The target is the copper chaperone CopZ from Hydrotalea, or possibly one domain of it: MLTSFDTRVQNIKCSGCVNTIEKNIGAMPGVQHVSVSQATGMVSITGVGLNPKELKEKLAALGYPPEEENNLFKKLKTSIQCAFKQ

The starting binder is a nanobody (VHH): EVQLLESGGGEVQPGGSLRLSCAASGFTFSSYDMHWYRQAPGKQREWVSTIFSDGNTNYASSVKGRFTISRDNAKNTLYLQMSSLRAEDTAVYYCAKTDSPEGGRLVDLYWGQGTLVTVKP

A model of the two together, with the target as the first chain:
């Protein structure tokens, strides 16, 4: 039974960040694939028997802590302003 | 009500091409990342390709260079252009999305009914 853990993370500003997330998360047990959007910060993790706590902890340890707020509209406006990271 | 309706499947010779479509309704299509999966007889459903809401794409290694995912947000339609088809590409193909565009939790995938692609030797 395939499920997905999708989360938005901060600090994805380069292709090296994407590669780091894909390599490290893709190696975790049960993960079938990882897809990362640099432009939105979305990380889509699909697999069987996924553990959300371990996935969130791993992302945070890599320097990309999950953003768990429902701020899609706010996020779009922030992306337009791009220089304001605080 | 959310609907994902796949079409474009059929029988094709090895080396042939098909274009799959997935008509989406009941949700804000442009806000979702969209996926293609496939399930061969007797096998688990496997990921094929993803297109993010920003247009970035990703592919399973088994189809990279042969399949192209695309989307038309004005028509709420997801596409999969398949070329250089092989017998091992025979499967029911599904479009999929998560139940919510918001993350931070484990969610189920929502599936269409599927469209059958048969590559006859």
């Amino acid at each position: 039974m395939l499920t997905s853990f999708d989360t938005r993370v901060q600090n994805i500003k380069c292709s090296g960040c994407v590669n780091t997330i894909e390599k490290n998360i893709g190696a975790m047990p049960g993960v079938q694939h990882v897809s990362v959007s640099q432009a939105t910060g979305m990380v889509s993790i699909t697999g069987v028997g996924l553990n959300p706590k371990e996935l969130k902890e791993k992302l945070a340890a890599l320097g990309y802590p999950p953003e768990e707020e429902n701020n899609l509209f706010k996020k779009l406006k922030t992306s337009i302003q791009c220089a304001f990271k605080q | 009500e959310v609907q994902l309706l796949e079409s474009g499947g059929g029988e094709v010779q090895p080396g042939g091409s098909l274009r799959l479509s997935c008509a989406a309704s009941g949700f804000t299509f442009s806000s979702y990342d969209m996926h293609w999966y496939r399930q061969a007889p007797g096998k688990q459903r496997e990921w094929v390709s993803t297109i993010f809401s920003d247009g970035n794409t990703n592919y399973a290694s088994s189809v990279k260079g042969r399949f192209t995912i695309s989307r038309d947000n004005a028509k709420n339609t997801l596409y999969l252009q398949m070329s250089s088809l092989r017998a091992e590409d025979t499967a029911v193909y599904y479009c999929a999305k998560t139940d919510s565009p918001e993350g931070g939790r484990l969610v189920d995938l929502y599936w269409g009914q599927g469209t059958l692609v048969t590559v006859k030797p």

The site lies mostly on the target's strands. The binder's CDR3 runs along target residues Leu2 to Asp6, pairing backbone to backbone with target Ser4 and Asp6. CDR2 covers the stretch around target Ser35 to Ser37, while framework aromatics rest on target Leu2 and His33. Numbering is sequential along each chain, not an antibody scheme, and residues not marked as the target's are the binder's.

All structures and binding effects here come from computed models of the complex, not from measurements. Each variant is made from, and compared with, the best design so far, called the incumbent.

What does Gly103→Leu do in CDR3?

Result: The variant comes out far ahead in the prediction and becomes the incumbent. Glycine only grazes target Asp6 and Thr7, whereas leucine lies against both and reaches target Met42, probably filling empty space beside that nonpolar side chain. Trp47, Asp54 and Asn56 also gain hydrogen bonds to target His33, Thr40 and Ser37, respectively.

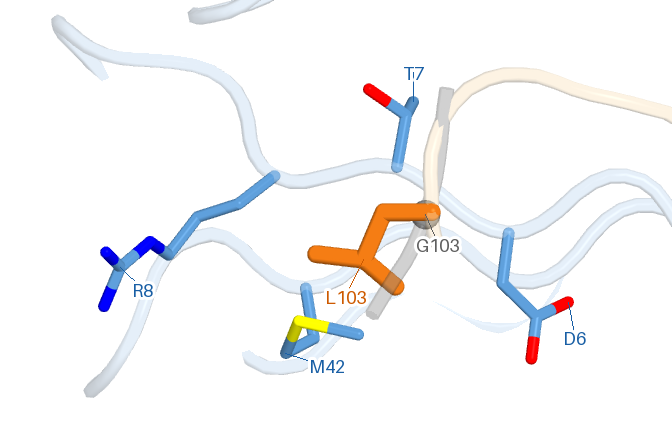
Gly103→Leu, with the old residue in gray, the new one in orange, and target Asp6, Thr7, Arg8 and Met42 in blue. Only one of the repeated predictions is pictured each time, with dashes for its possible hydrogen bonds; the text follows the consensus of the predictions, so the two can differ.

How do Thr98→Pro and Val107→Thr fare together in CDR3?

Result: The pair is expected to reduce affinity and is dropped. Proline gives up Thr98's faint contact with target Ser4 and Asp6. Thr107 keeps the backbone pairing with target Ser4 and adds hydrogen bonds to it, but Asp54 loses its bond to target Thr40. New polar bonds may not repay the cost of displacing water, and proline may strain the loop.

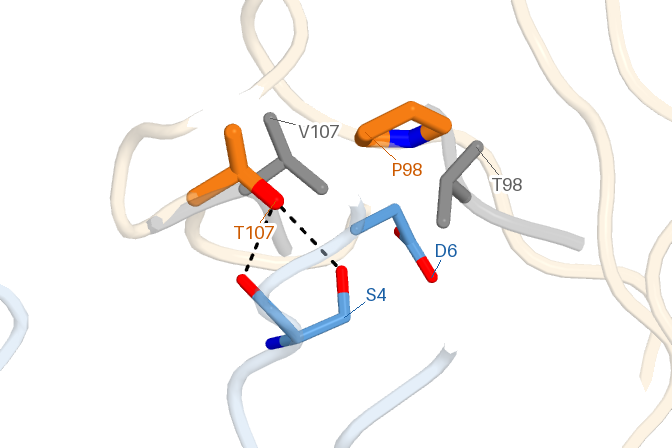
Val107→Thr and Thr98→Pro beside target Ser4 and Asp6.

What about Asp33→Ile in CDR1 with Leu106→Val in CDR3?

Result: This variant is predicted to stabilize the complex, and both swaps are carried forward. Asp33 holds a negative charge near target Asp6, while the uncharged isoleucine just brushes target Asp6, Met42 and Ser44. Val106 keeps leucine's contacts with target Phe5, Leu50 and Pro52 and adds target Thr3. Less repulsion, a closer nonpolar fit or both could account for the gain.

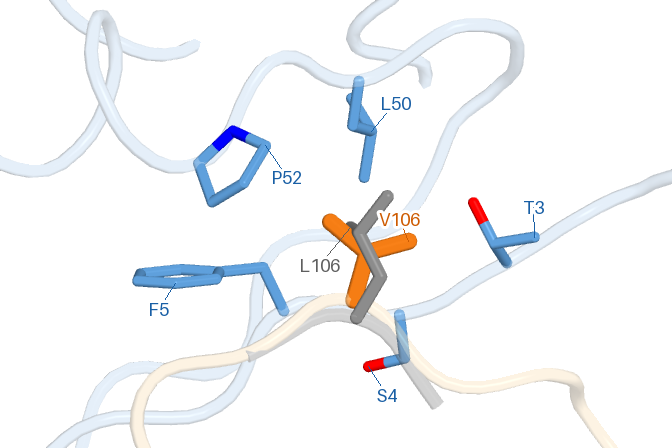
Leu106→Val among target Thr3, Phe5, Leu50 and Pro52.

What happens with Leu103→Ala in CDR3?

Result: By the model, the variant is less likely to bind, so leucine stays. Alanine only skims target Asp6, Thr7, Arg8 and Glu68 and no longer reaches target Met42. A methyl group seems too short for the space leucine occupies, which agrees with the poorer showing of glycine.

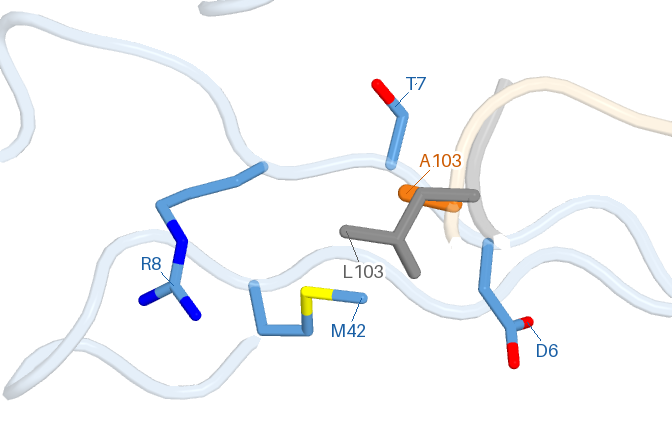
Leu103→Ala facing target Asp6, Thr7, Arg8 and Met42.

How does Val107→Thr do on its own?

Result: The swap is predicted to be harmful and is not kept. Both residues make the same backbone hydrogen bond with target Ser4, so the contacts do not explain the difference. Threonine has much the same shape as valine but trades a methyl for a hydroxyl, so the position may prefer a nonpolar group.

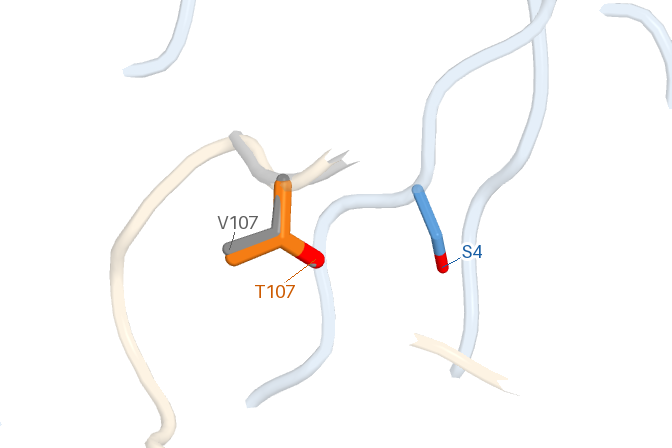
Val107→Thr next to target Ser4.

What follows from Phe52→Asn in CDR2 plus Arg105→His in CDR3?

Result: The variant falls far behind the incumbent in the prediction. The Phe52 ring covers target Ser35, Val36, Ser37 and Met42, whereas asparagine keeps only a trace of contact with target Ser37. Position 105 stays at the fringe of target Ser4, Phe5 and Asp6 with either residue. Loss of the ring is the likelier cause, though this pair alone cannot show it.

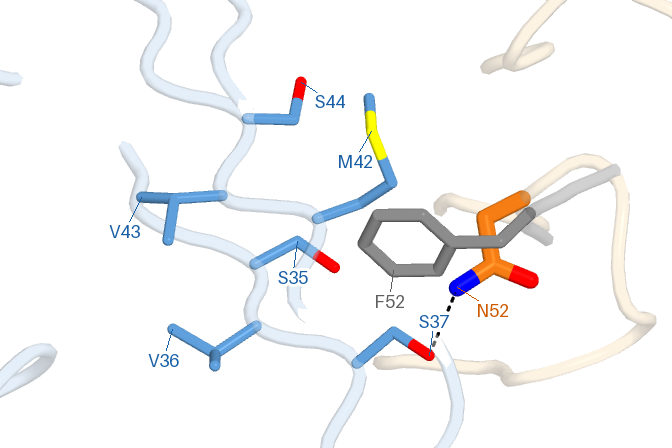
Phe52→Asn over target Ser35, Val36, Ser37 and Met42.

What is the effect of Val106→Asp in CDR3?

Result: It is predicted to destabilize the complex severely, and valine remains. Of valine's partners, target Thr3, Phe5, Leu50 and Pro52, aspartate retains only the proline. A carboxylate is costly to bury, and this largely nonpolar patch probably offers nothing in return. Farther away, Leu103 leaves target Met42, and CDR2 loses hydrogen bonds to target Ser37 and Thr40.

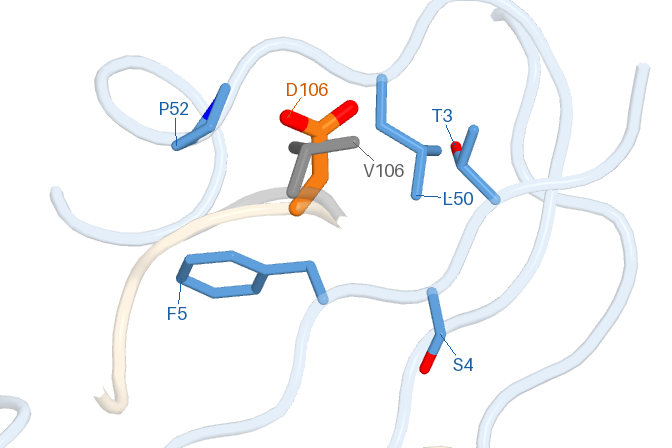
Val106→Asp with target Thr3, Phe5, Leu50 and Pro52.

How do Ile33→Val in CDR1 and Val106→Leu in CDR3 compare with the incumbent?

Result: They come out behind in the prediction and are set aside. Val33 stays within light reach of target Asp6 but not target Met42 or Ser44, and Leu106 holds the nonpolar patch but misses target Thr3. Since position 33 remains uncharged, side-chain shape appears to matter at one or both places.

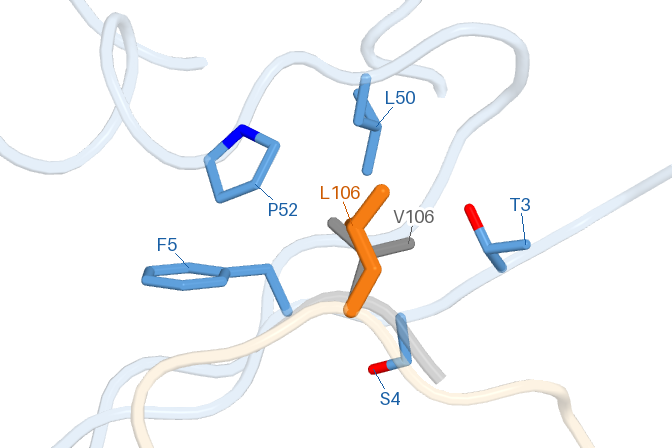
Val106→Leu near target Thr3, Phe5, Leu50 and Pro52.

What if CDR2 takes both Thr50→Gln and Phe52→His?

Result: A large drop in affinity is expected, and the incumbent stands. Gln50 hydrogen-bonds to target Asp6 and Ser44 in place of Thr50's partner, target Ser35. His52 likewise leaves target Ser35 to Ser37, lying against target Asp6 and Met42 and bonding to target Ser44. Asp54 loses its bonds to target Ser37 and Thr40, which suggests that the new polar contacts come at the price of CDR2's original seating.

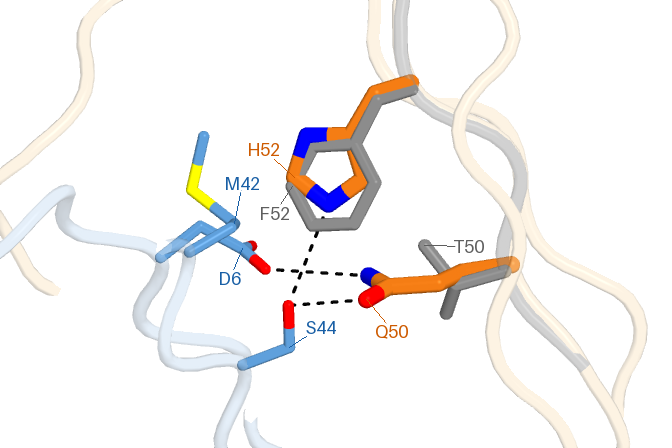
Phe52→His and Thr50→Gln by target Asp6, Met42 and Ser44, with the old binder overlaid on the new pose.

Where does Ile33→Pro in CDR1 leave the design?

Result: The model makes it less likely to bind, so isoleucine is retained. Proline still grazes target Asp6 but loses the light contacts with target Met42 and Ser44. These are small changes, and proline's rigid backbone may also disturb the loop.

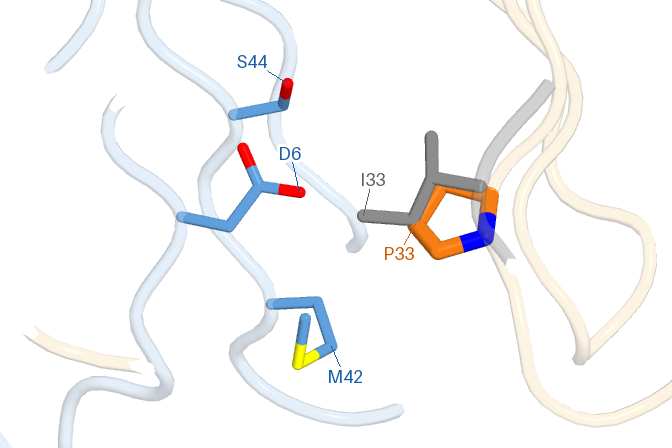
Ile33→Pro opposite target Asp6, Met42 and Ser44.

What comes of Phe52→Gly in CDR2 combined with Val106→Leu in CDR3?

Result: The combination is predicted to be very harmful and is discarded. Gly52 has no lasting contact with the target, and neighboring Asp54 and Asn56 lose hydrogen bonds to target Thr40 and Ser37. Leu106 again misses target Thr3. The ring may help position its polar neighbors as well as cover the strand, although either swap could contribute.

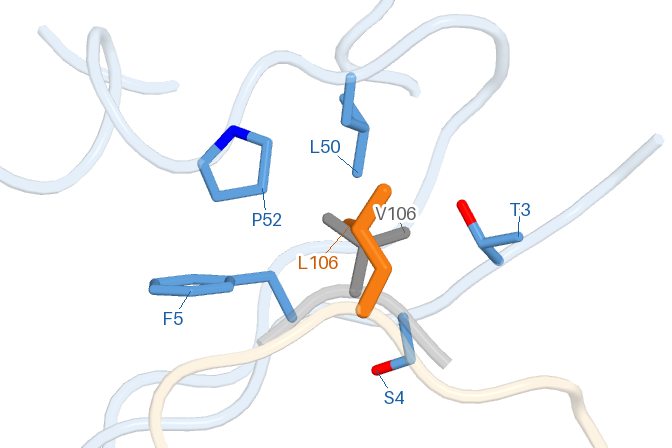
Val106→Leu alongside target Thr3, Phe5, Leu50 and Pro52.

How does CDR3 respond to Thr98→Arg with Gly104→Leu?

Result: The pair is expected to enhance affinity, and this variant takes over as incumbent. Where threonine hardly reaches target Ser4 and Asp6, Arg98 lies against both, hydrogen-bonding to the serine's backbone and forming a salt bridge with the aspartate. Leu104 preserves the backbone pairing with target Asp6 and replaces glycine's hydrogen bond to target Lys56 with packing against that lysine. Both charge pairing and added buried surface plausibly help, but their shares are unknown.

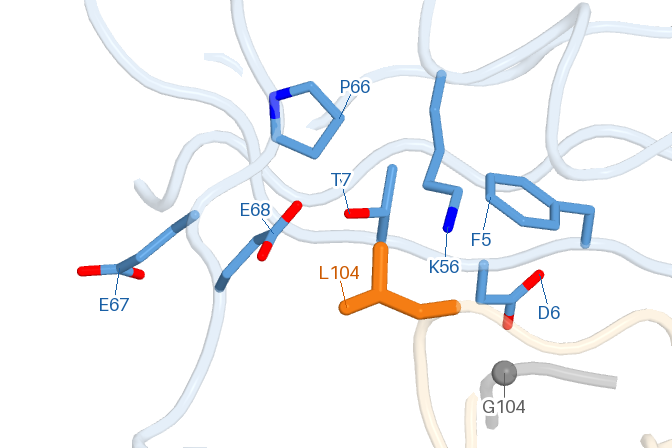
Gly104→Leu amid target Phe5, Asp6, Thr7, Lys56 and Pro66.

What do Phe52→Trp in CDR2 and Leu103→Glu in CDR3 bring?

Result: The variant is much less likely to bind, by the model, and neither swap is kept. Tryptophan extends the ring's coverage to target Val43 and Ser44, yet Asp54 loses its bonds to target Ser37 and Thr40. Glu103 gives up target Thr7 and sets a negative charge against target Asp6. Repulsion there, crowding of CDR2 or both may outweigh the wider contact.

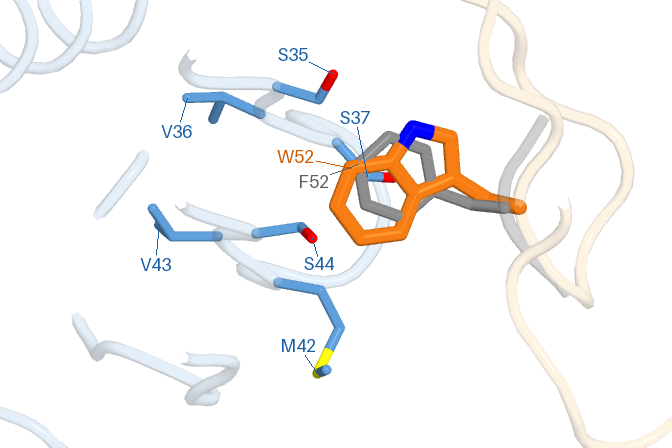
Phe52→Trp across target Ser35 to Ser37 and Met42 to Ser44.

And Thr50→Ser in CDR2 together with Arg98→Lys in CDR3?

Result: These swaps are predicted to destabilize the complex, leaving the incumbent in place. Serine lacks threonine's methyl and makes only glancing contact with target Ser35 and His33. Lysine keeps the salt bridge to target Asp6 but not the hydrogen bond to the backbone of target Ser4. Either loss could matter, so charge may be only part of arginine's role.

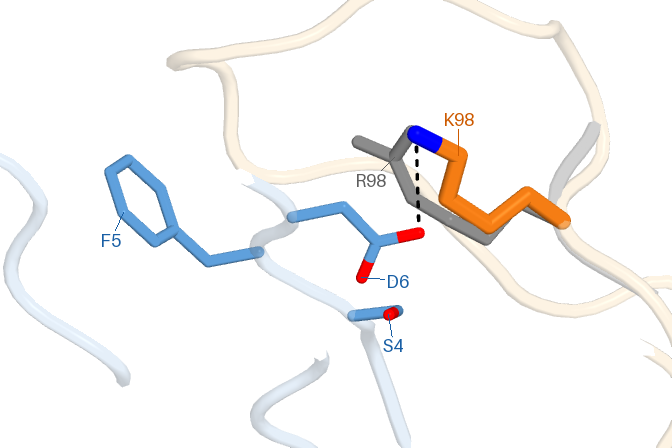
Arg98→Lys beside target Ser4, Phe5 and Asp6.

What does Asp108→Pro do in CDR3?

Result: The variant comes out about level in the prediction, and the incumbent is unchanged. Aspartate only brushes target Met1, Leu2 and Thr3, and proline is similarly loose against the latter two. Asn58 and Leu109 lose contact with target Ser35 and Thr3, respectively, at no evident cost. The side chain at 108 seems to contribute little.

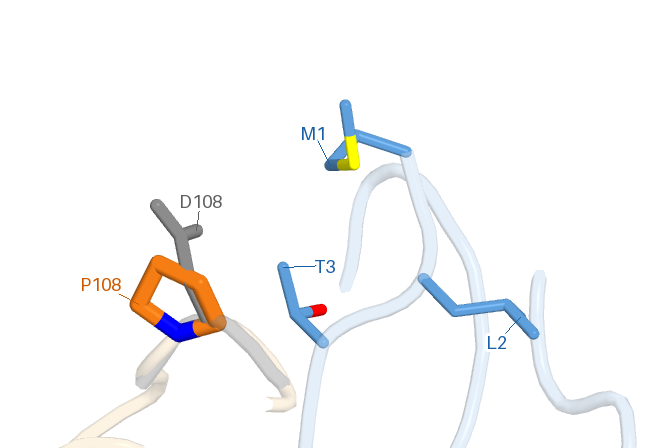
Asp108→Pro near target Met1, Leu2 and Thr3.

How does Arg105→His fare by itself?

Result: It is predicted to be harmless but no real gain, so arginine stays. Either residue sits at the edge of target Ser4, Phe5 and Asp6. This points to Phe52→Asn as the cause of the large setback when the two swaps come together, although the incumbent differs between the comparisons.

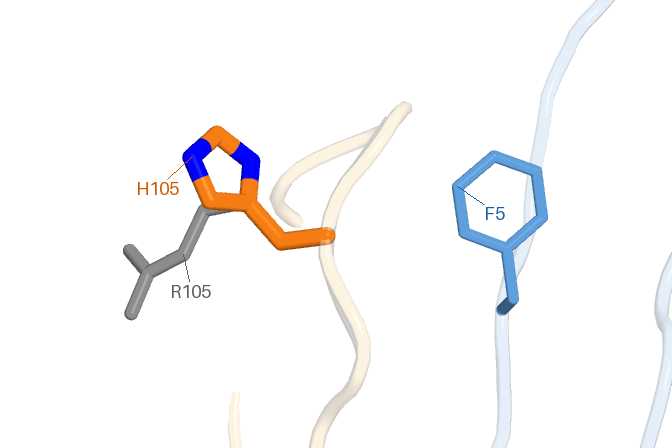
Arg105→His next to target Phe5.

What happens when Phe52→Pro in CDR2 accompanies Leu109→Val in CDR3?

Result: The pair is expected to reduce affinity sharply and is not adopted. Val109 reproduces leucine's backbone bond to target Leu2 and its contacts with target Leu2 and Thr3. Pro52, however, has no steady hold on the target, and Asp54 loses its bonds to target Ser37 and Thr40. The damage therefore probably lies in CDR2.

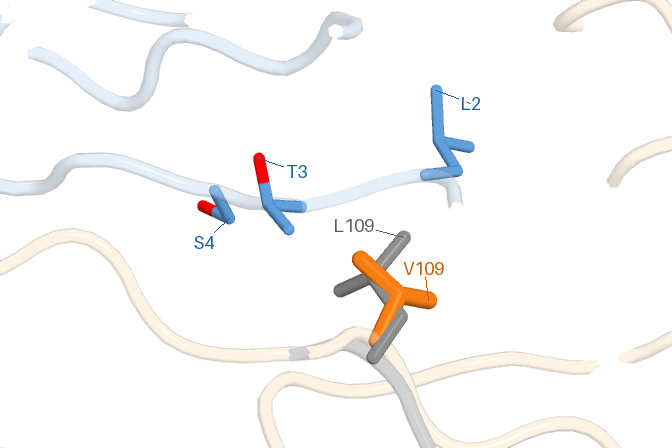
Leu109→Val along target Leu2, Thr3 and Ser4.

What about Leu104→Val and Val107→Met, both in CDR3?

Result: The variant trails in the prediction, and the incumbent holds. The backbone bonds to target Asp6 and Ser4 persist, and Val104 touches target Phe5 as well as target Lys56. The contacts give no clear reason for the decline, nor do they show which swap is responsible.

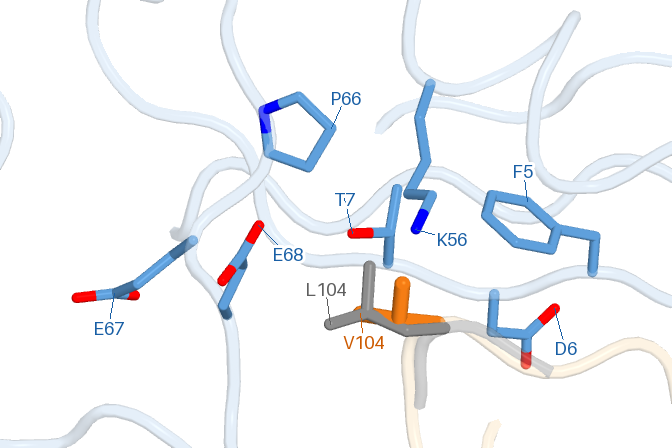
Leu104→Val with target Phe5, Asp6, Thr7 and Lys56.

The best design overall carries Asp33→Ile, Thr98→Arg, Gly103→Leu, Gly104→Leu and Leu106→Val. It comes out far ahead of the start in the prediction, though its interface is modelled with only moderate confidence.

Its sequence is: EVQLLESGGGEVQPGGSLRLSCAASGFTFSSYIMHWYRQAPGKQREWVSTIFSDGNTNYASSVKGRFTISRDNAKNTLYLQMSSLRAEDTAVYYCAKRDSPELLRVVDLYWGQGTLVTVKP

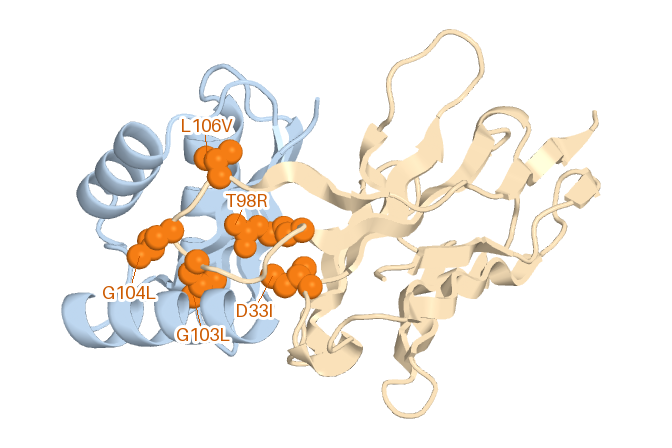
The whole final complex, with the target in pale blue, the binder in pale orange and the side chains that differ from the start as orange spheres.

What, then, does this target want from a binder?

The predictions favor a CDR3 whose backbone pairs with target Leu2, Ser4 and Asp6 through positions 109, 107 and 104, with nonpolar side chains filling in around it. Leucine at 103, reaching target Met42, has the clearest support. Position 106 suits a nonpolar residue such as valine against target Phe5, Leu50 and Pro52, and valine is preferred to threonine at 107. Around target Asp6, the favored arrangement is arginine at 98, uncharged isoleucine at 33 and leucine at 104 leaning on target Lys56, though each enters as half of a pair.

In CDR2 the models favor phenylalanine at 52, flanked by Thr50 and by hydrogen bonds from Asp54 and Asn56 to target Ser37 and from Asp54 to target Thr40. Every variant that replaces the phenylalanine falls far behind, always with a second swap present. Positions 105 and 108 tolerate the swaps tried. The predictions argue against acidic residues near target Asp6 or on the nonpolar patch, very small side chains at 103, proline at 33, and extra contacts gained by unseating CDR2.